Designing a minibinder against a Tenacibaculum GIY-YIG nuclease family protein

The starting design is a 73-residue helical minibinder that lays its first and third helices against the target, a GIY-YIG nuclease family protein from Tenacibaculum. Every structure and binding effect described here is computed rather than measured.

Target sequence: MLNKYVVYIITNKNKTTLYIGVTNNLQKRLSQHYFDSEHAKKSFAGKYNCYYLIYYEAFETINEAIHREKELKKWSREKKENLINCFNPEWRFLNNEVF

Starting design: SLSPEEIEEMLEWGRFFQRYLMRLYRAGDPDIEELLPRQERIYERLREVAREQPSDEAEELLREMGEVLREVQ

A model of the two together, with the target as the first chain:
Amino acid sequence: MLNKYVVYIITNKNKTTLYIGVTNNLQKRLSQHYFDSEHAKKSFAGKYNCYYLIYYEAFETINEAIHREKELKKWSREKKENLINCFNPEWRFLNNEVF
Amino acid sequence: SLSPEEIEEMLEWGRFFQRYLMRLYRAGDPDIEELLPRQERIYERLREVAREQPSDEAEELLREMGEVLREVQ
Repeated sequence: MLNKYVVYIITNKNKTTLYIGVTNNLQKRLSQHYFDSEHAKKSFAGKYNCYYLIYYEAFETINEAIHREKELKKWSREKKENLINCFNPEWRFLNNEVF
Repeated sequence: SLSPEEIEEMLEWGRFFQRYLMRLYRAGDPDIEELLPRQERIYERLREVAREQPSDEAEELLREMGEVLREVQ
């Protein structure tokens, strides 16, 4: 996990807003979404309190991860929810699994 | 000042961040030897603040944890 390229989806506590990102260090990036007040306030994730991980997908190369991120960002809300429902049907916050 | 719910959220994220730093420490990152005890002190202080509510100190502790995070390579 720490040494792979990861496309992830985070949400707010009420699960009403979805944010898609890509990183080579998921634990650091999730921590940045919450703790870095400049990032938390200036980014979409911070503006909408999106801190809770509900989906992640690892790739061997940055190009694969970027292609996947762009694909997911084009999807409708319904299509993203279908992906999440298959991966994480309970919509549990997965933070404990990756930290 | 932060609400009790926001302080509880900070406690949860403080635990996640401590786990991350511990993993880096166990992996042998020498820069973490100074950061891990610093984060542990901040988290313990946050637990005290949470019991004493309300406190303006919680926002300073959030800022301090952000400073620790920014020092991680």

On helix 1, W13 sits among target L30, Y34, F35, Y51 and F99. E9 hydrogen bonds to target Y52, while F16, R19, Y20 and R23 gather around target F99. From helix 3, L62 and M65 cover target F35, and L69 lies against target S31 and Q32. Residues belong to the binder unless marked as the target's, and the parent is always the best design so far.

1. With E9->R, Y20->H and L62->F in place, predicted binding is far weaker than for the parent. The variant has no reliable pose, so we can only reason from the old contacts. Arginine reverses the charge beside target Y52, histidine shortens the side chain that hydrogen bonds to target N25, and phenylalanine adds bulk against target Y34 and F35. Any of these could be responsible.

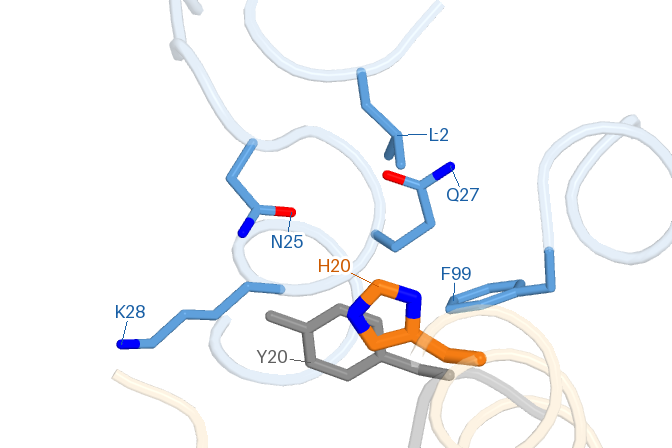
Y20->H near target N25, Q27, K28 and F99, with the old side chain gray, the new one orange and target residues blue. Throughout, dashed lines are the polar contacts of just the one model drawn; a bond that most other predictions lack is treated as absent in the text.

2. The E9->V, W13->V variant is expected to lose much of its affinity. Its placement on the target is uncertain. Valine cannot keep the E9 hydrogen bond to target Y52, and it is probably too small to replace tryptophan among the target's aromatic rings.

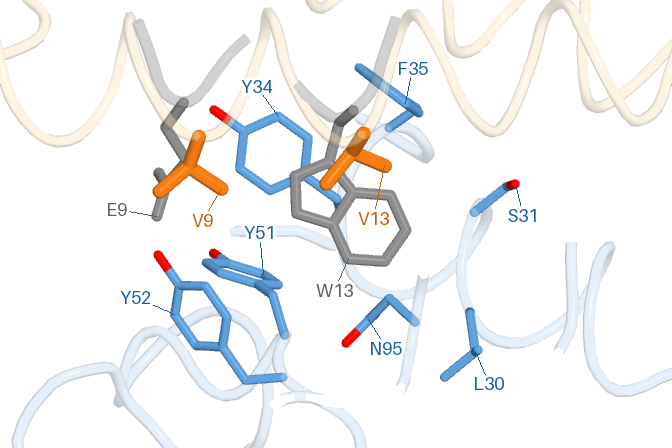
W13->V and E9->V beside target L30, Y34, F35, Y51 and Y52.

3. Together, W13->F, Y20->F and R38->F are predicted to leave the binder holding the target far less tightly. No convincing complex emerges. Positions 13 and 20 stay aromatic, but the first gets a smaller ring and the second loses its hydroxyl, the likely partner of target N25. R38 on helix 2 has no consistent target contact, though replacing it could affect the binder's own fold.

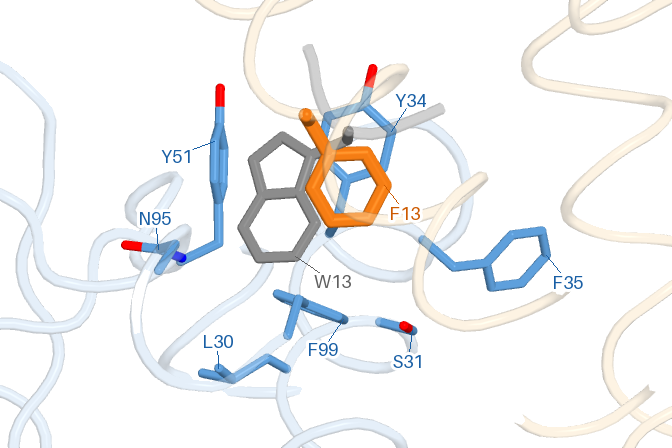
W13->F among target L30, Y34, F35, Y51 and F99.

4. Against the target, the E6->R, E9->Q, E12->K variant is modelled to perform far worse than the parent. It finds no dependable pose. In the parent, E6 and E12 only graze target Y34 and Y52, respectively. Glutamine may be a poorer hydrogen bond acceptor for target Y52 than E9, or the swing toward positive charge may not suit this end of the helix.

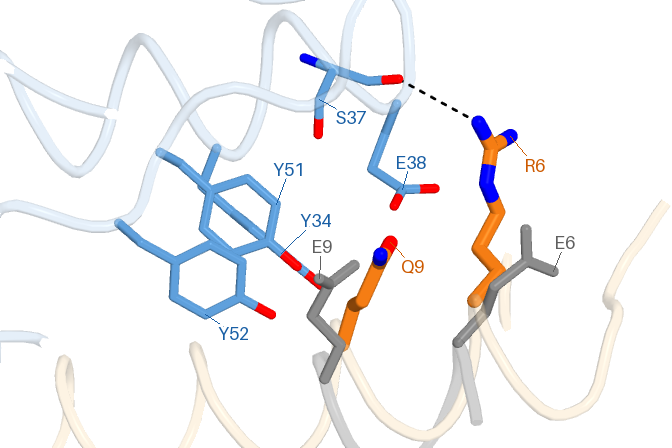
E9->Q and E6->R near target Y34, E38, Y51 and Y52.

5. The predicted grip of the F16->Y, L69->F, Q73->E variant tightens. Y16 keeps the packing against target N95, N96 and F99. F69 retains target S31 and Q32 and also reaches target F35, while E73 trades a backbone hydrogen bond to target K28 for a bond to target Q32. Elsewhere, E9 gains a hydrogen bond to target Y51, but W13 leaves target F35, Y20 loses its bond to target N25, and R70 loses its salt bridge to target D36. The added aromatic packing plausibly helps, although no mutation is isolated. All three carry forward into the new parent.

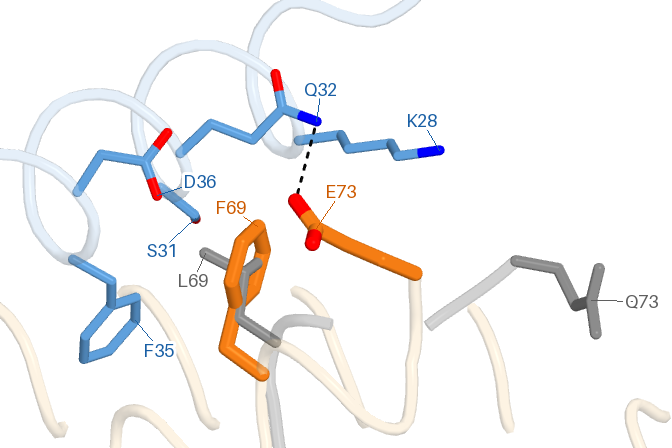
L69->F and Q73->E against target K28, S31, Q32 and F35.

6. The computed affinity of the E6->S, Y20->N variant comes out far behind the parent's. There is no trustworthy pose to inspect. In the parent, E6 rests on target F44 and Y20 lies across target Q27 and K28, so shortening both side chains probably gives up useful packing.

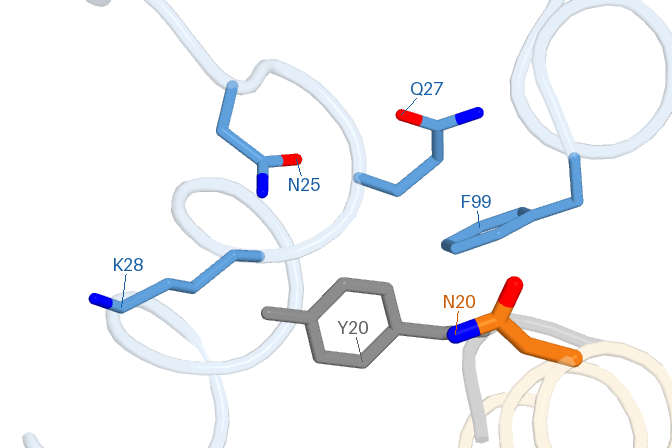
Y20->N beside target N25, Q27, K28 and F99.

7. With Y16->L, Y20->D and R70->N in place, modelled binding is much weaker than for the parent. The new contacts are uncertain. Aspartate might seem a good partner for target K28, but it removes the broad Y20 ring and is a poor helix former. The Y16 ring against target F99 goes too, so the blame cannot be assigned. R70 only brushes target H39 in the parent.

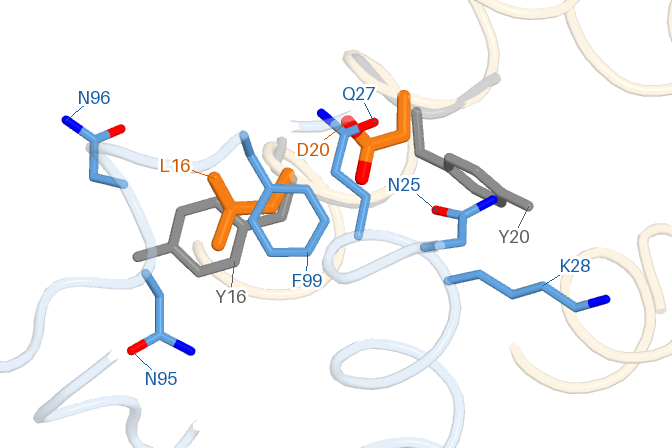
Y20->D and Y16->L, laid onto the parent's pose, near target Q27, K28, N96 and F99.

8. The E9->P, Y16->I, F69->Y variant is predicted to lose a great deal of affinity. It cannot be placed reliably. Proline removes the carboxylate that bonds to target Y51 and Y52 and may distort helix 1. Isoleucine puts a beta branch beside target F99, and tyrosine adds a hydroxyl to a ring packed against target S31, Q32 and F35.

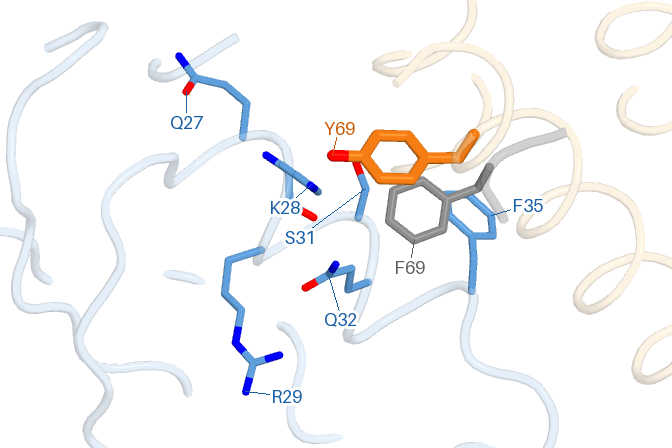
F69->Y next to target K28, S31, Q32 and F35.

9. In the prediction, R23->M, L62->V and G66->L leave the binder attached far less tightly. No clear binding mode appears. Methionine cannot replace the R23 hydrogen bond to target Q27, and valine has less reach toward target Y34 and E38. G66 just skims target F35, so a leucine there may crowd that ring.

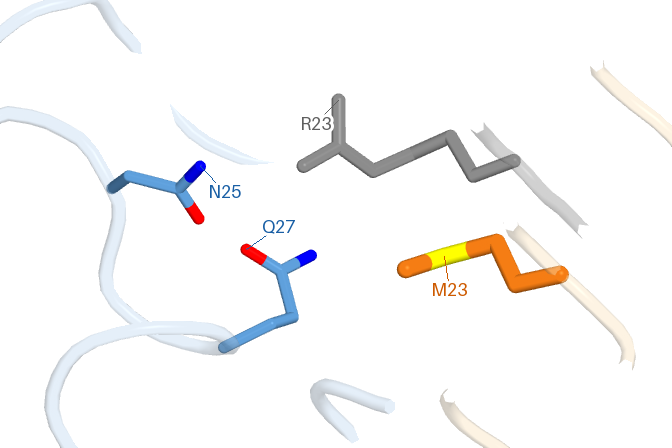
R23->M near target N25 and Q27.

10. The W13->S, Y16->S, E73->Y variant performs far worse than the parent in computed binding. Its pose is unresolved. The serines likely strip away most of the packing that helix 1 makes with target L30, Y34, Y51 and F99, while tyrosine replaces the glutamate bonded to target Q32.

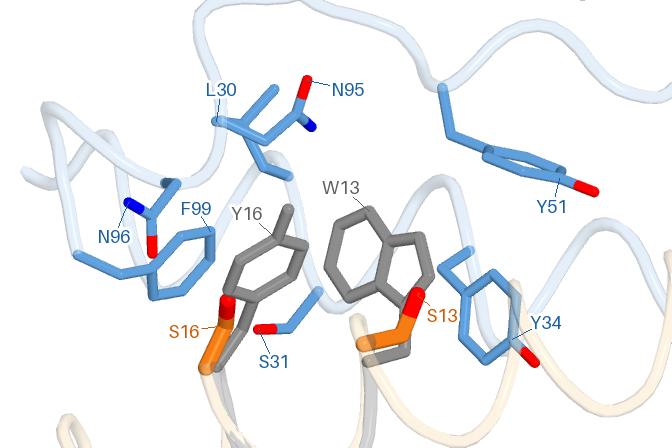
W13->S and Y16->S, laid onto the parent's pose, among target L30, Y34, Y51 and F99.

11. The modelled grip of the R19->L, M65->F variant loosens. L19 still touches target F99 but loses the hydrogen bond to target N96, and F65 sits on target F35 as methionine does. Nearby, F17 comes off target F35 and L62 off target Y34, suggesting that the rigid ring displaces its neighbours. New hydrogen bonds from R15 to target N96 and Y20 to target N25 apparently do not compensate.

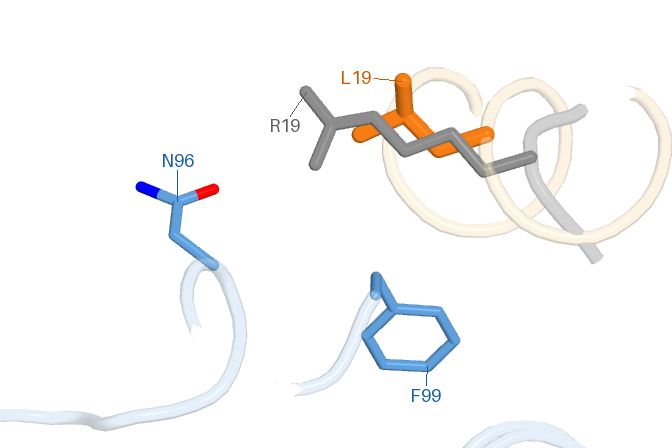
R19->L beside target N96 and F99.

12. The predicted affinity of the E6->T, W13->I, Y16->L variant, set against the parent, comes out far behind. I13 keeps target Y34 and Y51 but no longer reaches target L30, S31 or F99, and T6 loses target F44. L16 holds the same partners as tyrosine, which makes the loss of tryptophan the leading suspect.

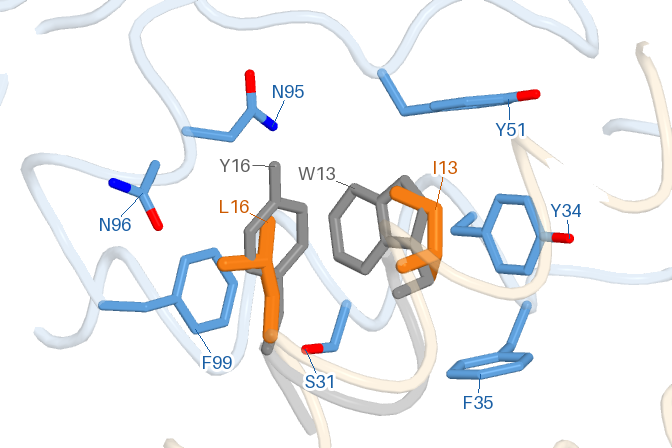
W13->I and Y16->L against target Y34, Y51, N95, N96 and F99.

13. With Y16->V, R19->W and R63->H in place, binding is expected to be far weaker than for the parent. No reliable arrangement is found. Valine offers target F99 less surface, and tryptophan puts a bulky ring where arginine bonds to target N96. R63 makes only glancing contact with target E38, so it seems a less likely cause.

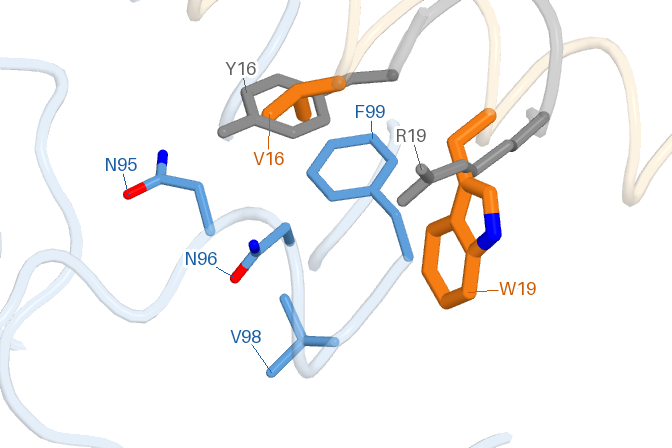
Y16->V and R19->W near target N95, N96, V98 and F99.

14. The R23->K, P37->R, Q39->H variant is predicted to gain affinity. K23 keeps the hydrogen bond to target Q27 without arginine's packing, and positions 37 and 39 make no lasting target contact before or after. The contacts do not explain the gain, though removing a proline might steady helix 2. This variant becomes the parent.

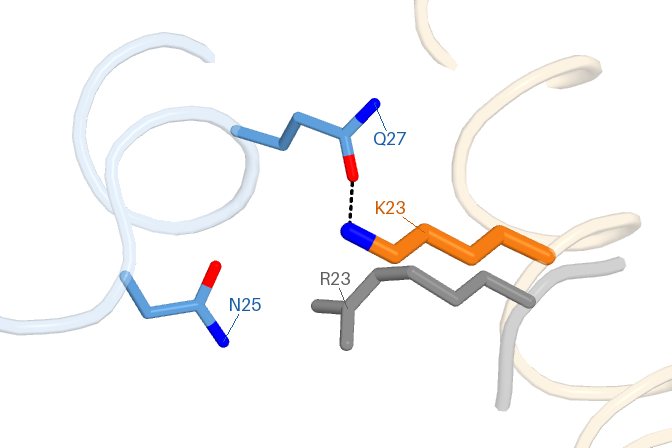
R23->K beside target N25 and Q27.

15. Y16->L and Q53->G are expected to leave the binder holding the target more tightly. L16 keeps target F99 but gives up target N95 and N96, and R15 picks up a hydrogen bond to target N96. Perhaps the smaller side chain makes room for that bond. Position 53 stays off the interface, where glycine could relax the loop. Both mutations are kept, and the result suggests that Y16->L is not the main problem in variants 7 and 12.

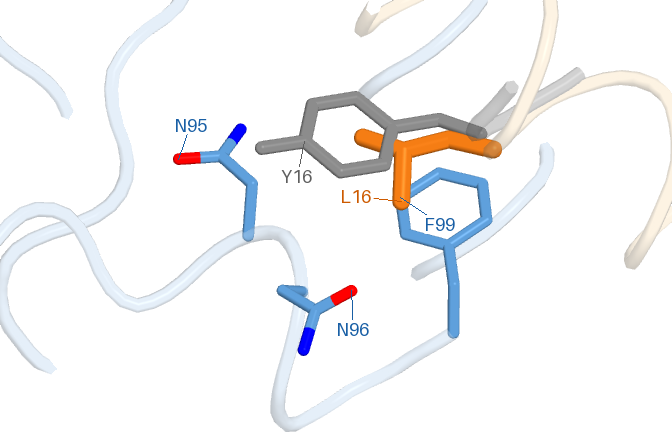
Y16->L next to target N95, N96 and F99.

16. Against the target, the E9->Y, F69->L, E73->K variant is predicted to perform far worse than the parent. Y9 lies against target Y34, Y51 and Y52 but lacks glutamate's hydrogen bonds, and L69 no longer reaches target K28. The parent's E73 forms a salt bridge with that lysine, whereas K73 brings a like charge and makes only a backbone hydrogen bond. Elsewhere, K23 switches from target Q27 to the backbone of target F99, Y20 bonds to target N25 and L62 meets target F35. The lost glutamate interactions probably outweigh these additions, and the parent stays.

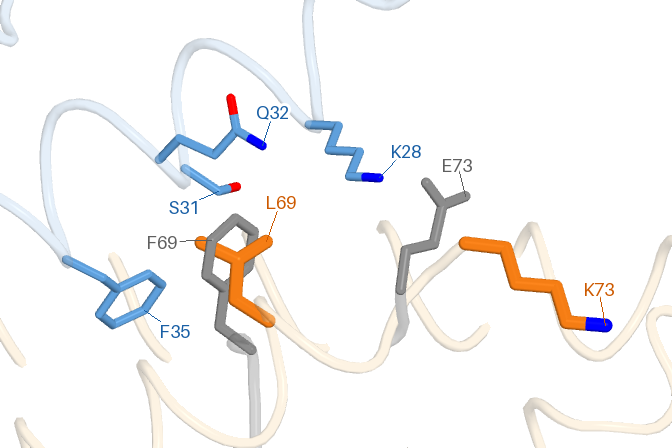
F69->L and E73->K against target K28, S31, Q32 and F35.

The best design overall is variant 15, which is predicted to bind far better than the start and has a confidently modelled interface. It carries F16->L, R23->K, P37->R, Q39->H, Q53->G, L69->F and Q73->E.

Final design: SLSPEEIEEMLEWGRLFQRYLMKLYRAGDPDIEELLRRHERIYERLREVAREGPSDEAEELLREMGEVFREVE

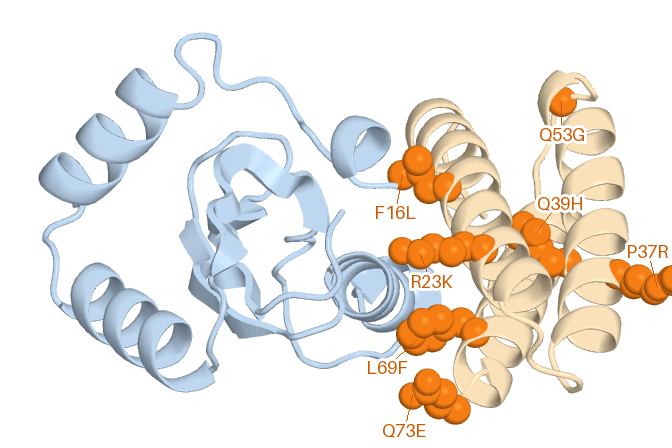
The whole final complex, with the target pale blue, the binder pale orange and side chains that differ from the start as orange spheres.

The predictions favor a hydrophobic centre built on tryptophan at 13, against target L30, Y34, Y51 and F99. Around it, they favor leucine at 16 on target F99, tyrosine at 20 across target Q27 and K28, L62 on target Y34, and F17, M65 and F69 around target F35. At the rim, the favored side chains are polar: glutamate at 9 for target Y51 and Y52, arginines at 15 and 19 for target N96, a donor such as lysine at 23 for target Q27, and glutamates at 5 and 73 for target K13 and K28, respectively.

The predictions disfavor variants that shrink W13, replace E9, R19 or Y20, add bulk at 62, 65 or 66, or put a positive charge at 73. Since every variant combines mutations, treat these as patterns across designs, with the share of each position still uncertain.